Designing a minibinder against a Panagrolaimus GST N-terminal domain-containing protein

The target is a GST N-terminal domain-containing protein from Panagrolaimus.

Target sequence: MPEYELLYLHLGIRATPIRLMLTYLGIPFKDTTFDRKKEWPLLKPSLPFGHCPVLVIDKTTKIAQTVAIMHFLAKEHGLEPEGNLNQAFAEMFAHQCQDAFMAIRPWIRII

Starting minibinder: MSLPPFGFYALFFLLEALEALRDAVEELERRRRDGDDADDEEERELERTVQPVARQLIRVMKMMQDAANSR

None of these binders was made or tested, and all structures and binding effects are computed predictions.

What happens with Leu46→Tyr, in the binder's second helix?

Prediction: The substitution is predicted to destabilize the complex. Both side chains lie against target Trp107, so the ring finds no new partner, and binder Leu57 loses its contact with target Cys97. The smaller leucine may fit better beside the tryptophan, and it stays.

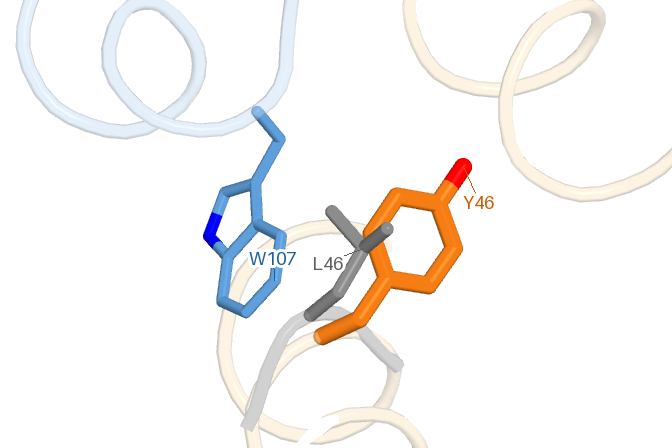
Leu46→Tyr beside target Trp107, with the old side chain in gray, the new one in orange and the target in blue. Only one of the repeated predictions is pictured each time, with dashes for its possible hydrogen bonds; the description keeps to bonds found in a majority of the models.

What does Met64→Gly do, farther along the same helix?

Prediction: Predicted binding is greatly reduced. Methionine rests on target Phe93, while glycine has no side chain to reach it. Losing that hydrophobic contact probably matters, and glycine may also loosen the helix. Met64 is retained.

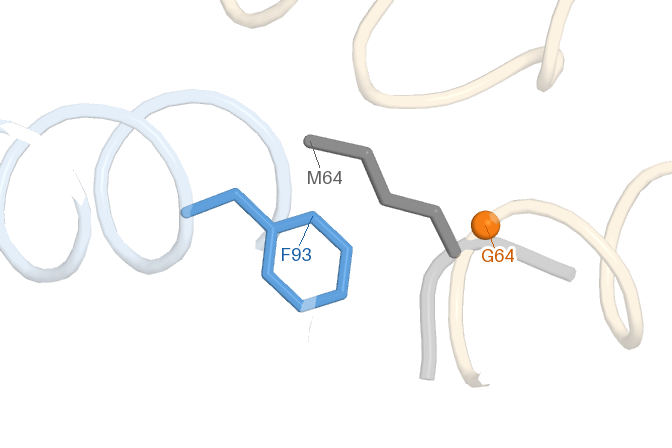
Met64→Gly next to target Phe93.

How does Leu15→Ile fare in the binder's first helix?

Prediction: Predicted binding is essentially unchanged. Either isomer touches target Leu20, suggesting that this hydrophobic contact tolerates a change in branching. The starting sequence remains the best design so far.

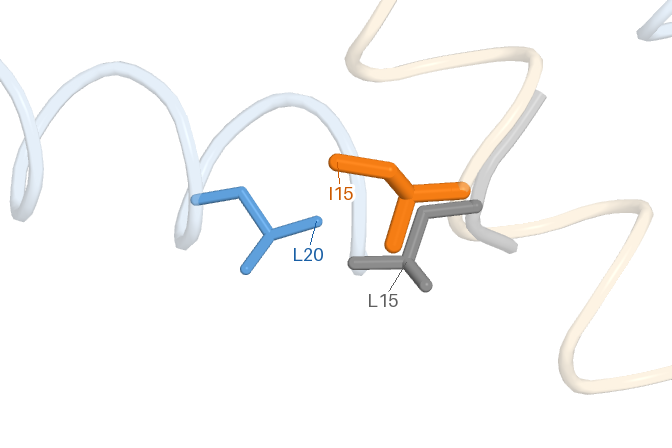
Leu15→Ile with target Leu20.

What if Tyr9→Phe removes a hydroxyl from the first helix?

Prediction: The predicted effect is neutral. Tyrosine contacts target Met21, Ala74 and Ala90; phenylalanine keeps Ala90 and otherwise meets Met70, His71 and Ala94. Meanwhile, binder Phe13 loses target Cys97. The gains and losses may cancel, and the substitution is not adopted.

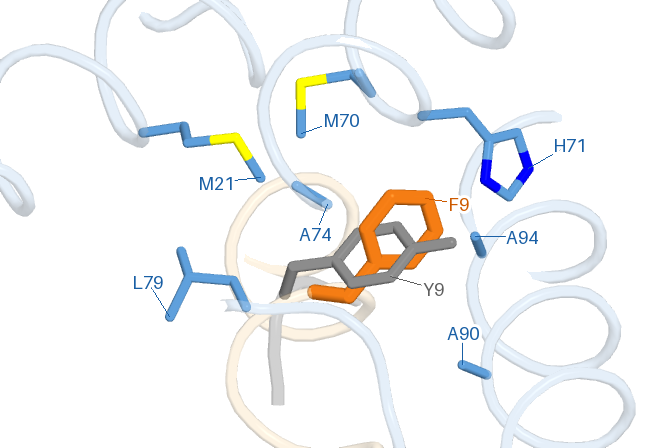
Tyr9→Phe among target Met21, Met70, His71, Ala74, Ala90 and Ala94.

What comes of combining Phe13→Met and Leu18→Gln in the first helix with Thr49→Asp in the second?

Prediction: The mutant scores far below the best design so far and is dropped. It cannot be placed reliably on the target, so only the old contacts are available. Binder Phe13 sits in a largely hydrophobic pocket of target Pro17, Thr66, Val67, Met70, Ala94 and Cys97. Binder Leu18 has no lasting target contact, and Thr49 grazes target Ala103, Ile104 and Trp107. A charge near that nonpolar patch could be costly, or glutamine could disturb the binder's fold, but these causes cannot be separated.

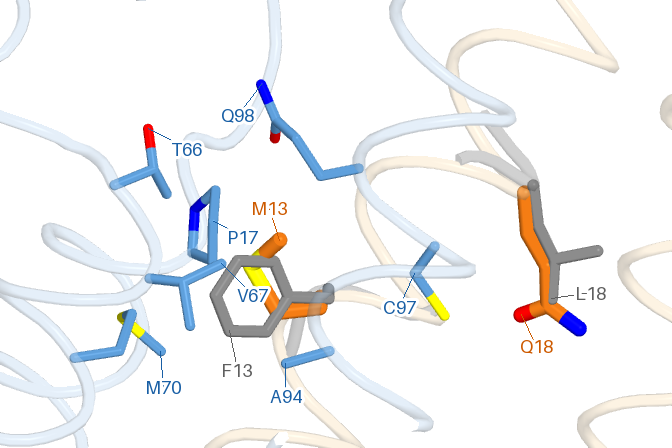
Phe13→Met and Leu18→Gln, with target residues including Pro17, Met70 and Cys97.

How do Phe13→Lys and the second-helix substitutions Glu42→Leu and Val60→Ile act together?

Prediction: The predicted effect is negative, and none is kept. Lysine hydrogen-bonds to target Gln98 and still touches Met70 and Cys97, but gives up the rest of the pocket. Binder Leu42 meets target Trp107 as glutamate did, and Ile60 adds target Cys97 to valine's contact with Gln96. Binder Thr49 gains target Trp107, while binder Phe6, Phe12 and Leu57 lose target Phe89, Met70 and Cys97, respectively. A charge in the hydrophobic pocket is a plausible cause, though it is not isolated.

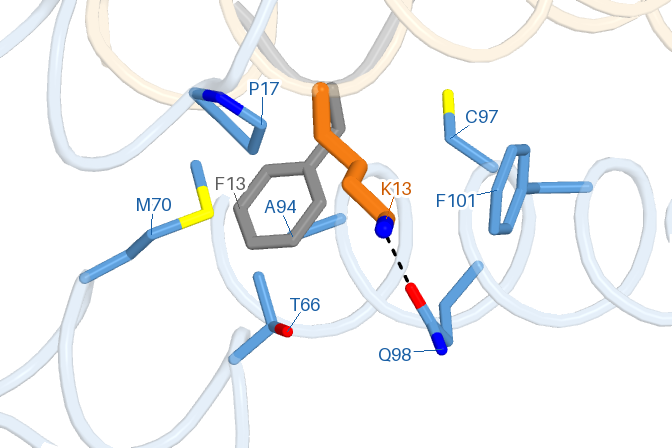
Phe13→Lys near target Pro17, Met70, Cys97, Gln98 and Phe101.

What about Ala17→Ile in the first helix, together with Glu42→Leu and Leu46→Ile?

Prediction: The combination is predicted to destabilize the complex severely, and no dependable bound arrangement emerges. Beforehand, binder Ala17 only brushes target Cys97 and Phe101, while binder Glu42 and Leu46 both contact target Trp107. Isoleucine might crowd position 17, and its branched side chain suits helices less well than alanine or leucine. These remain guesses, and all three substitutions are set aside.

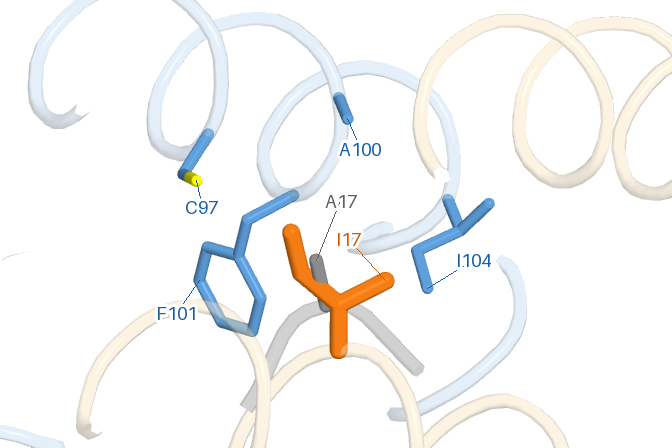
Ala17→Ile beside target Cys97, Ala100, Phe101 and Ile104.

What follows from larger aromatic side chains, with Phe12→Trp and Leu21→Tyr in the first helix and Leu57→Trp in the second?

Prediction: Predicted binding is sharply reduced, and the mutant's position on the target is uncertain. Binder Phe12 normally nestles among target Pro17, Leu20, Met21, Tyr24 and Met70. Binder Leu21 meets target Ile104, and binder Leu57 meets target Cys97 and Ala100. At least one site may lack room for the extra bulk. The original residues stay.

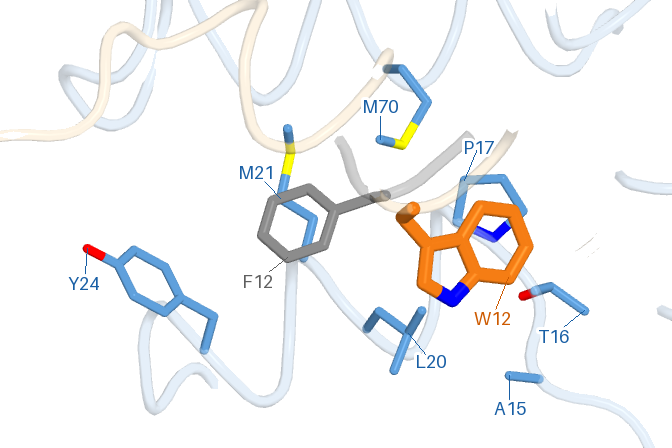
Phe12→Trp, with the mutant overlaid on the earlier design's pose, near target Pro17, Leu20, Met21, Tyr24 and Met70.

What happens when Phe13→Met is paired with Val60→Ile?

Prediction: The mutant scores about level with the best design so far. Methionine keeps most of the pocket contacts, trading target Val67 for Gln98, so a flexible nonpolar chain seems able to stand in for the ring. Binder Ile60 again reaches target Cys97 as binder Leu57 loses it. Neither substitution is carried forward from this mutant.

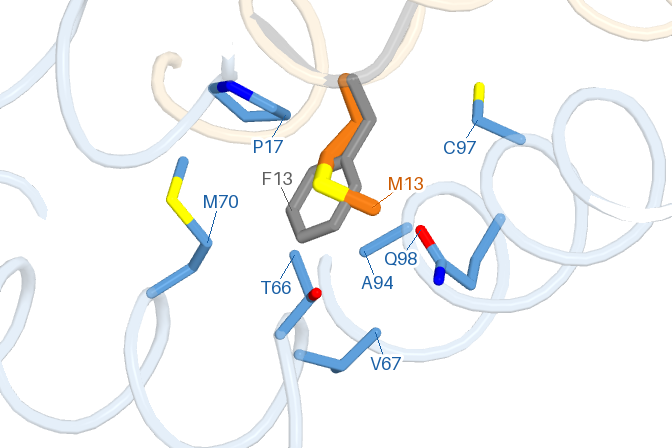
Phe13→Met among target Pro17, Thr66, Val67, Met70, Ala94, Cys97 and Gln98.

What does Ala10→Pro do near the start of the first helix?

Prediction: It is predicted to stabilize the complex. Alanine only skims target Ala90, Phe93 and Ala94, whereas proline settles against Ala90. Binder Ala67 also gains target Phe89. Proline is often tolerated in a helix's first turn, and here it may both stiffen the backbone and fill a small gap. This mutant becomes the best design so far.

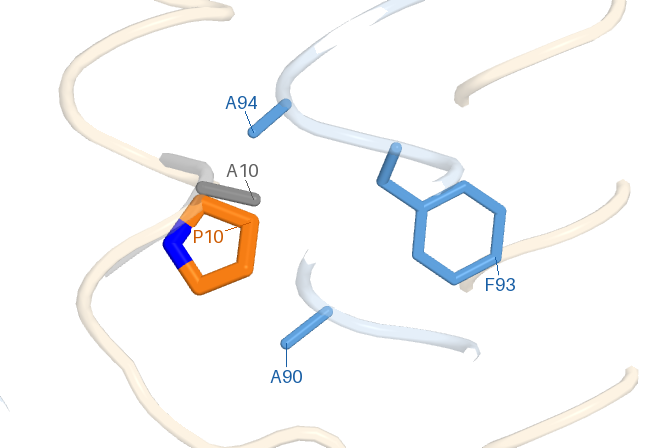
Ala10→Pro facing target Ala90, Phe93 and Ala94.

With Pro10 in the binder, how do Phe13→Met and Val25→Thr fare?

Prediction: Predicted binding is about the same. Methionine again exchanges target Val67 for Gln98, and position 25, later in the first helix, makes no steady target contact with either side chain. Binder Tyr9 gains target Met70 and binder Pro10 gains target Phe93, with no net benefit. The pair is not kept.

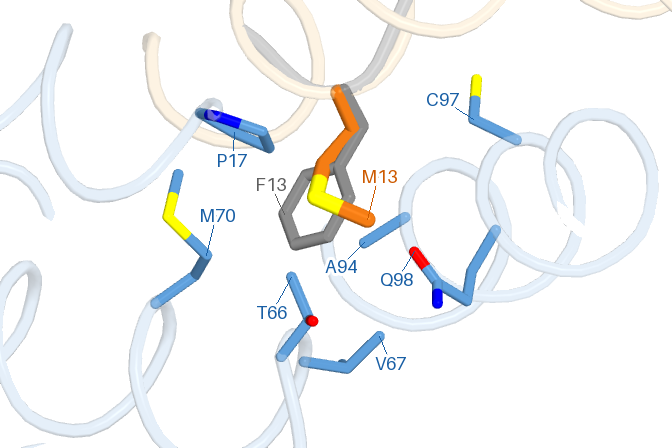
Phe13→Met with surrounding target residues, including Val67, Met70 and Gln98.

And what does Phe13→Met do by itself?

Prediction: The predicted effect is neutral, so phenylalanine stays. Methionine loses target Val67 and Met70 and gains Gln98, while binder Tyr9 and Pro10 again pick up target Met70 and Phe93. This tolerance suggests that the earlier large loss involved Leu18→Gln, Thr49→Asp or both.

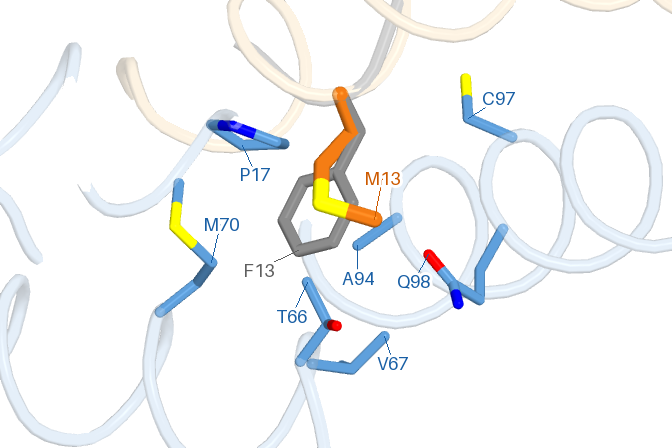
Phe13→Met near target Pro17, Thr66, Ala94, Cys97 and Gln98.

What results from Phe8→Pro in the first helix, Asp37→Pro in the connecting loop and Glu45→Arg in the second helix?

Prediction: Predicted binding is improved, and all three are carried forward. Binder Pro8 keeps phenylalanine's contact with target Tyr24 and adds Leu79. Position 37 has no regular target partner before or after, and binder Arg45 lies against target Trp107 as glutamate did. Binder Tyr9 gains target Met70 and binder Glu19 hydrogen-bonds to the backbone of target Ala15, although the backbone of binder Pro5 loses its hydrogen bond to target Asn86. The prolines may steady the fold, and arginine often pairs well with aromatic rings, but no single substitution can be credited.

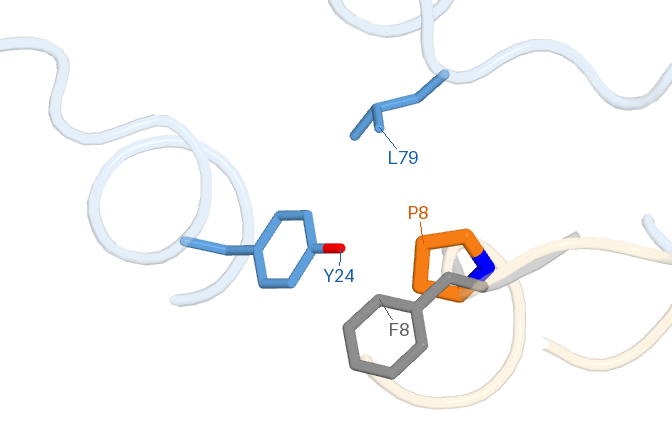
Phe8→Pro beside target Tyr24 and Leu79.

How does Phe6→Lys, in the binder's opening loop, affect the complex?

Prediction: The predicted effect is strongly negative. Phenylalanine covers target Phe89, Ala90 and Phe93, whereas lysine leaves that patch and only grazes Leu79. Binder Val60 gains target Phe93, but binder Glu19 loses its hydrogen bond to target Ala15, and binder Ala67 loses target Phe89. The ring appears to be a hydrophobic anchor that a charged chain cannot replace, and it is retained.

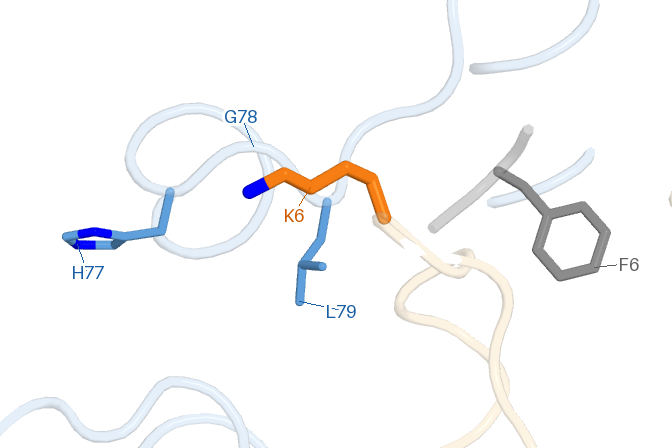
Phe6→Lys, with the old binder overlaid on the new pose, near target His77, Gly78 and Leu79.

What if Leu21→Arg is combined with Leu46→Trp?

Prediction: The mutant scores below the best design so far and is discarded. Position 21 makes only glancing contact with target Ile104 either way, and position 46 stays on target Trp107. Binder Phe6 gains target Pro81 and Asn86, binder Ala24 replaces Thr49 against target Trp107, and binder Ala67 loses target Phe89. These mixed shifts do not clearly explain the result, though it echoes the cost of tyrosine at position 46.

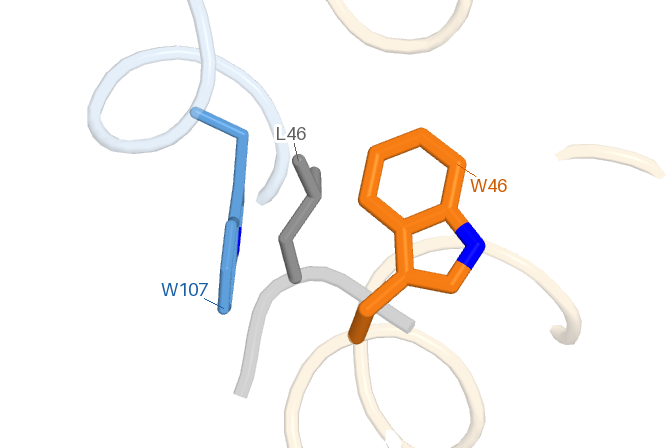
Leu46→Trp alongside target Trp107.

What is the effect of Tyr9→Ala together with Val60→Ile?

Prediction: The predicted effect is positive, and both are kept. Tyrosine contacts target Met21, Met70, His71 and Ala90 and hydrogen-bonds to His71, while alanine scarcely reaches Met21 and Met70. At position 60, valine's light touch on target Phe93, Gln96 and Cys97 becomes firm contact with Gln96 and Cys97. Binder Ala67 gains target Phe93, and binder Leu57 loses target Cys97. Removing the ring may let the helices seat more comfortably. Ile60 brought no evident gain in earlier combinations, but neither substitution is examined alone.

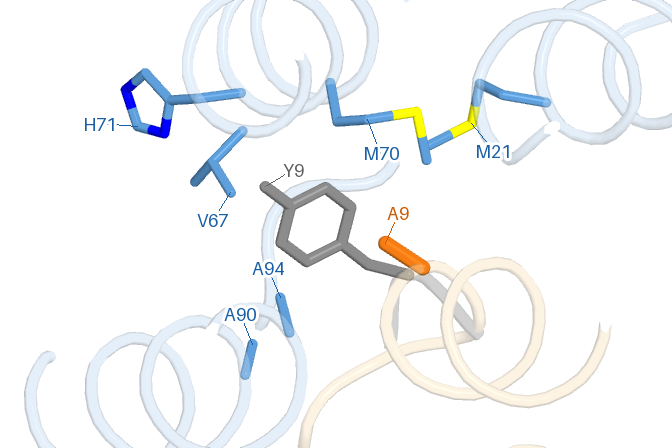
Tyr9→Ala among target Met21, Val67, Met70, His71, Ala90 and Ala94.

With alanine now at binder position 9, how does Phe13→Met behave?

Prediction: Predicted binding is practically unchanged. Methionine keeps target Pro17, Thr66, Val67 and Ala94, loses Met70 and Cys97, and gains Gln98. Binder Ala9 picks up target Met70, while binder Pro8 loses target Tyr24. The pocket still seems to accept either nonpolar side chain, and Phe13 stays.

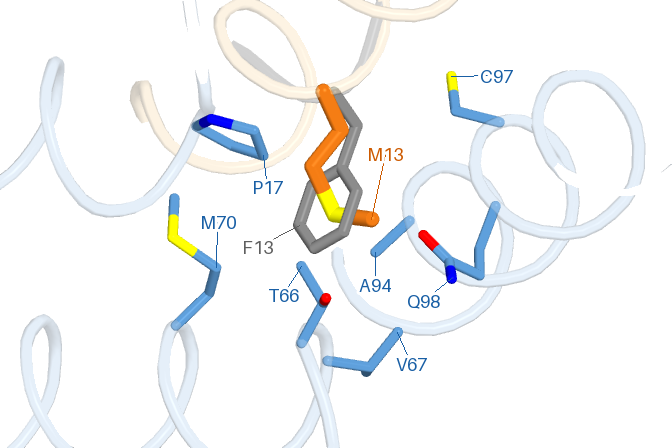
Phe13→Met amid target Pro17, Thr66, Val67, Met70, Ala94, Cys97 and Gln98.

The best design overall carries Phe8→Pro, Tyr9→Ala, Ala10→Pro, Asp37→Pro, Glu45→Arg and Val60→Ile. Its predicted binding is greatly improved over the start, and its interface is modelled with confidence.

Final sequence: MSLPPFGPAPLFFLLEALEALRDAVEELERRRRDGDPADDEEERRLERTVQPVARQLIRIMKMMQDAANSR

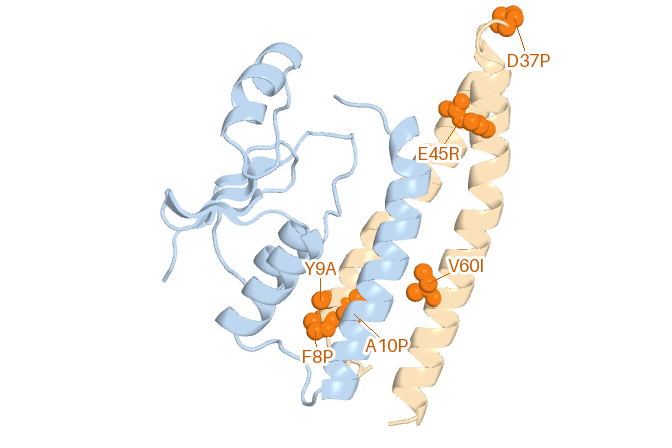
The whole final complex, with the target in pale blue, the binder in pale orange and the side chains that differ from the start as orange spheres.

The predictions favor a mostly hydrophobic interface built from both binder helices and the opening loop. Binder Phe6 and Met64 cover the patch around target Phe93, and binder Phe12 lies among target Pro17, Leu20, Met21, Tyr24 and Met70. Binder position 13 takes phenylalanine or methionine in the pocket by target Pro17, Thr66 and Ala94. Binder Glu42, Arg45, Leu46 and Thr49 gather around target Trp107, while binder Glu19, Gln56 and Arg71 add hydrogen bonds. Compact residues are favored where the first helix begins: Pro10 on its own evidence, Pro8 in company with Pro37 and Arg45, and Ala9 together with Ile60.

In the binder, the predictions argue against lysine at position 6, glycine at 64 and tyrosine at 46. With less certainty, because the substitutions came in groups, they also discourage charges at 13, 21 and 49, glutamine at 18, tryptophan at 46, and extra bulk at 12, 17, 21 and 57.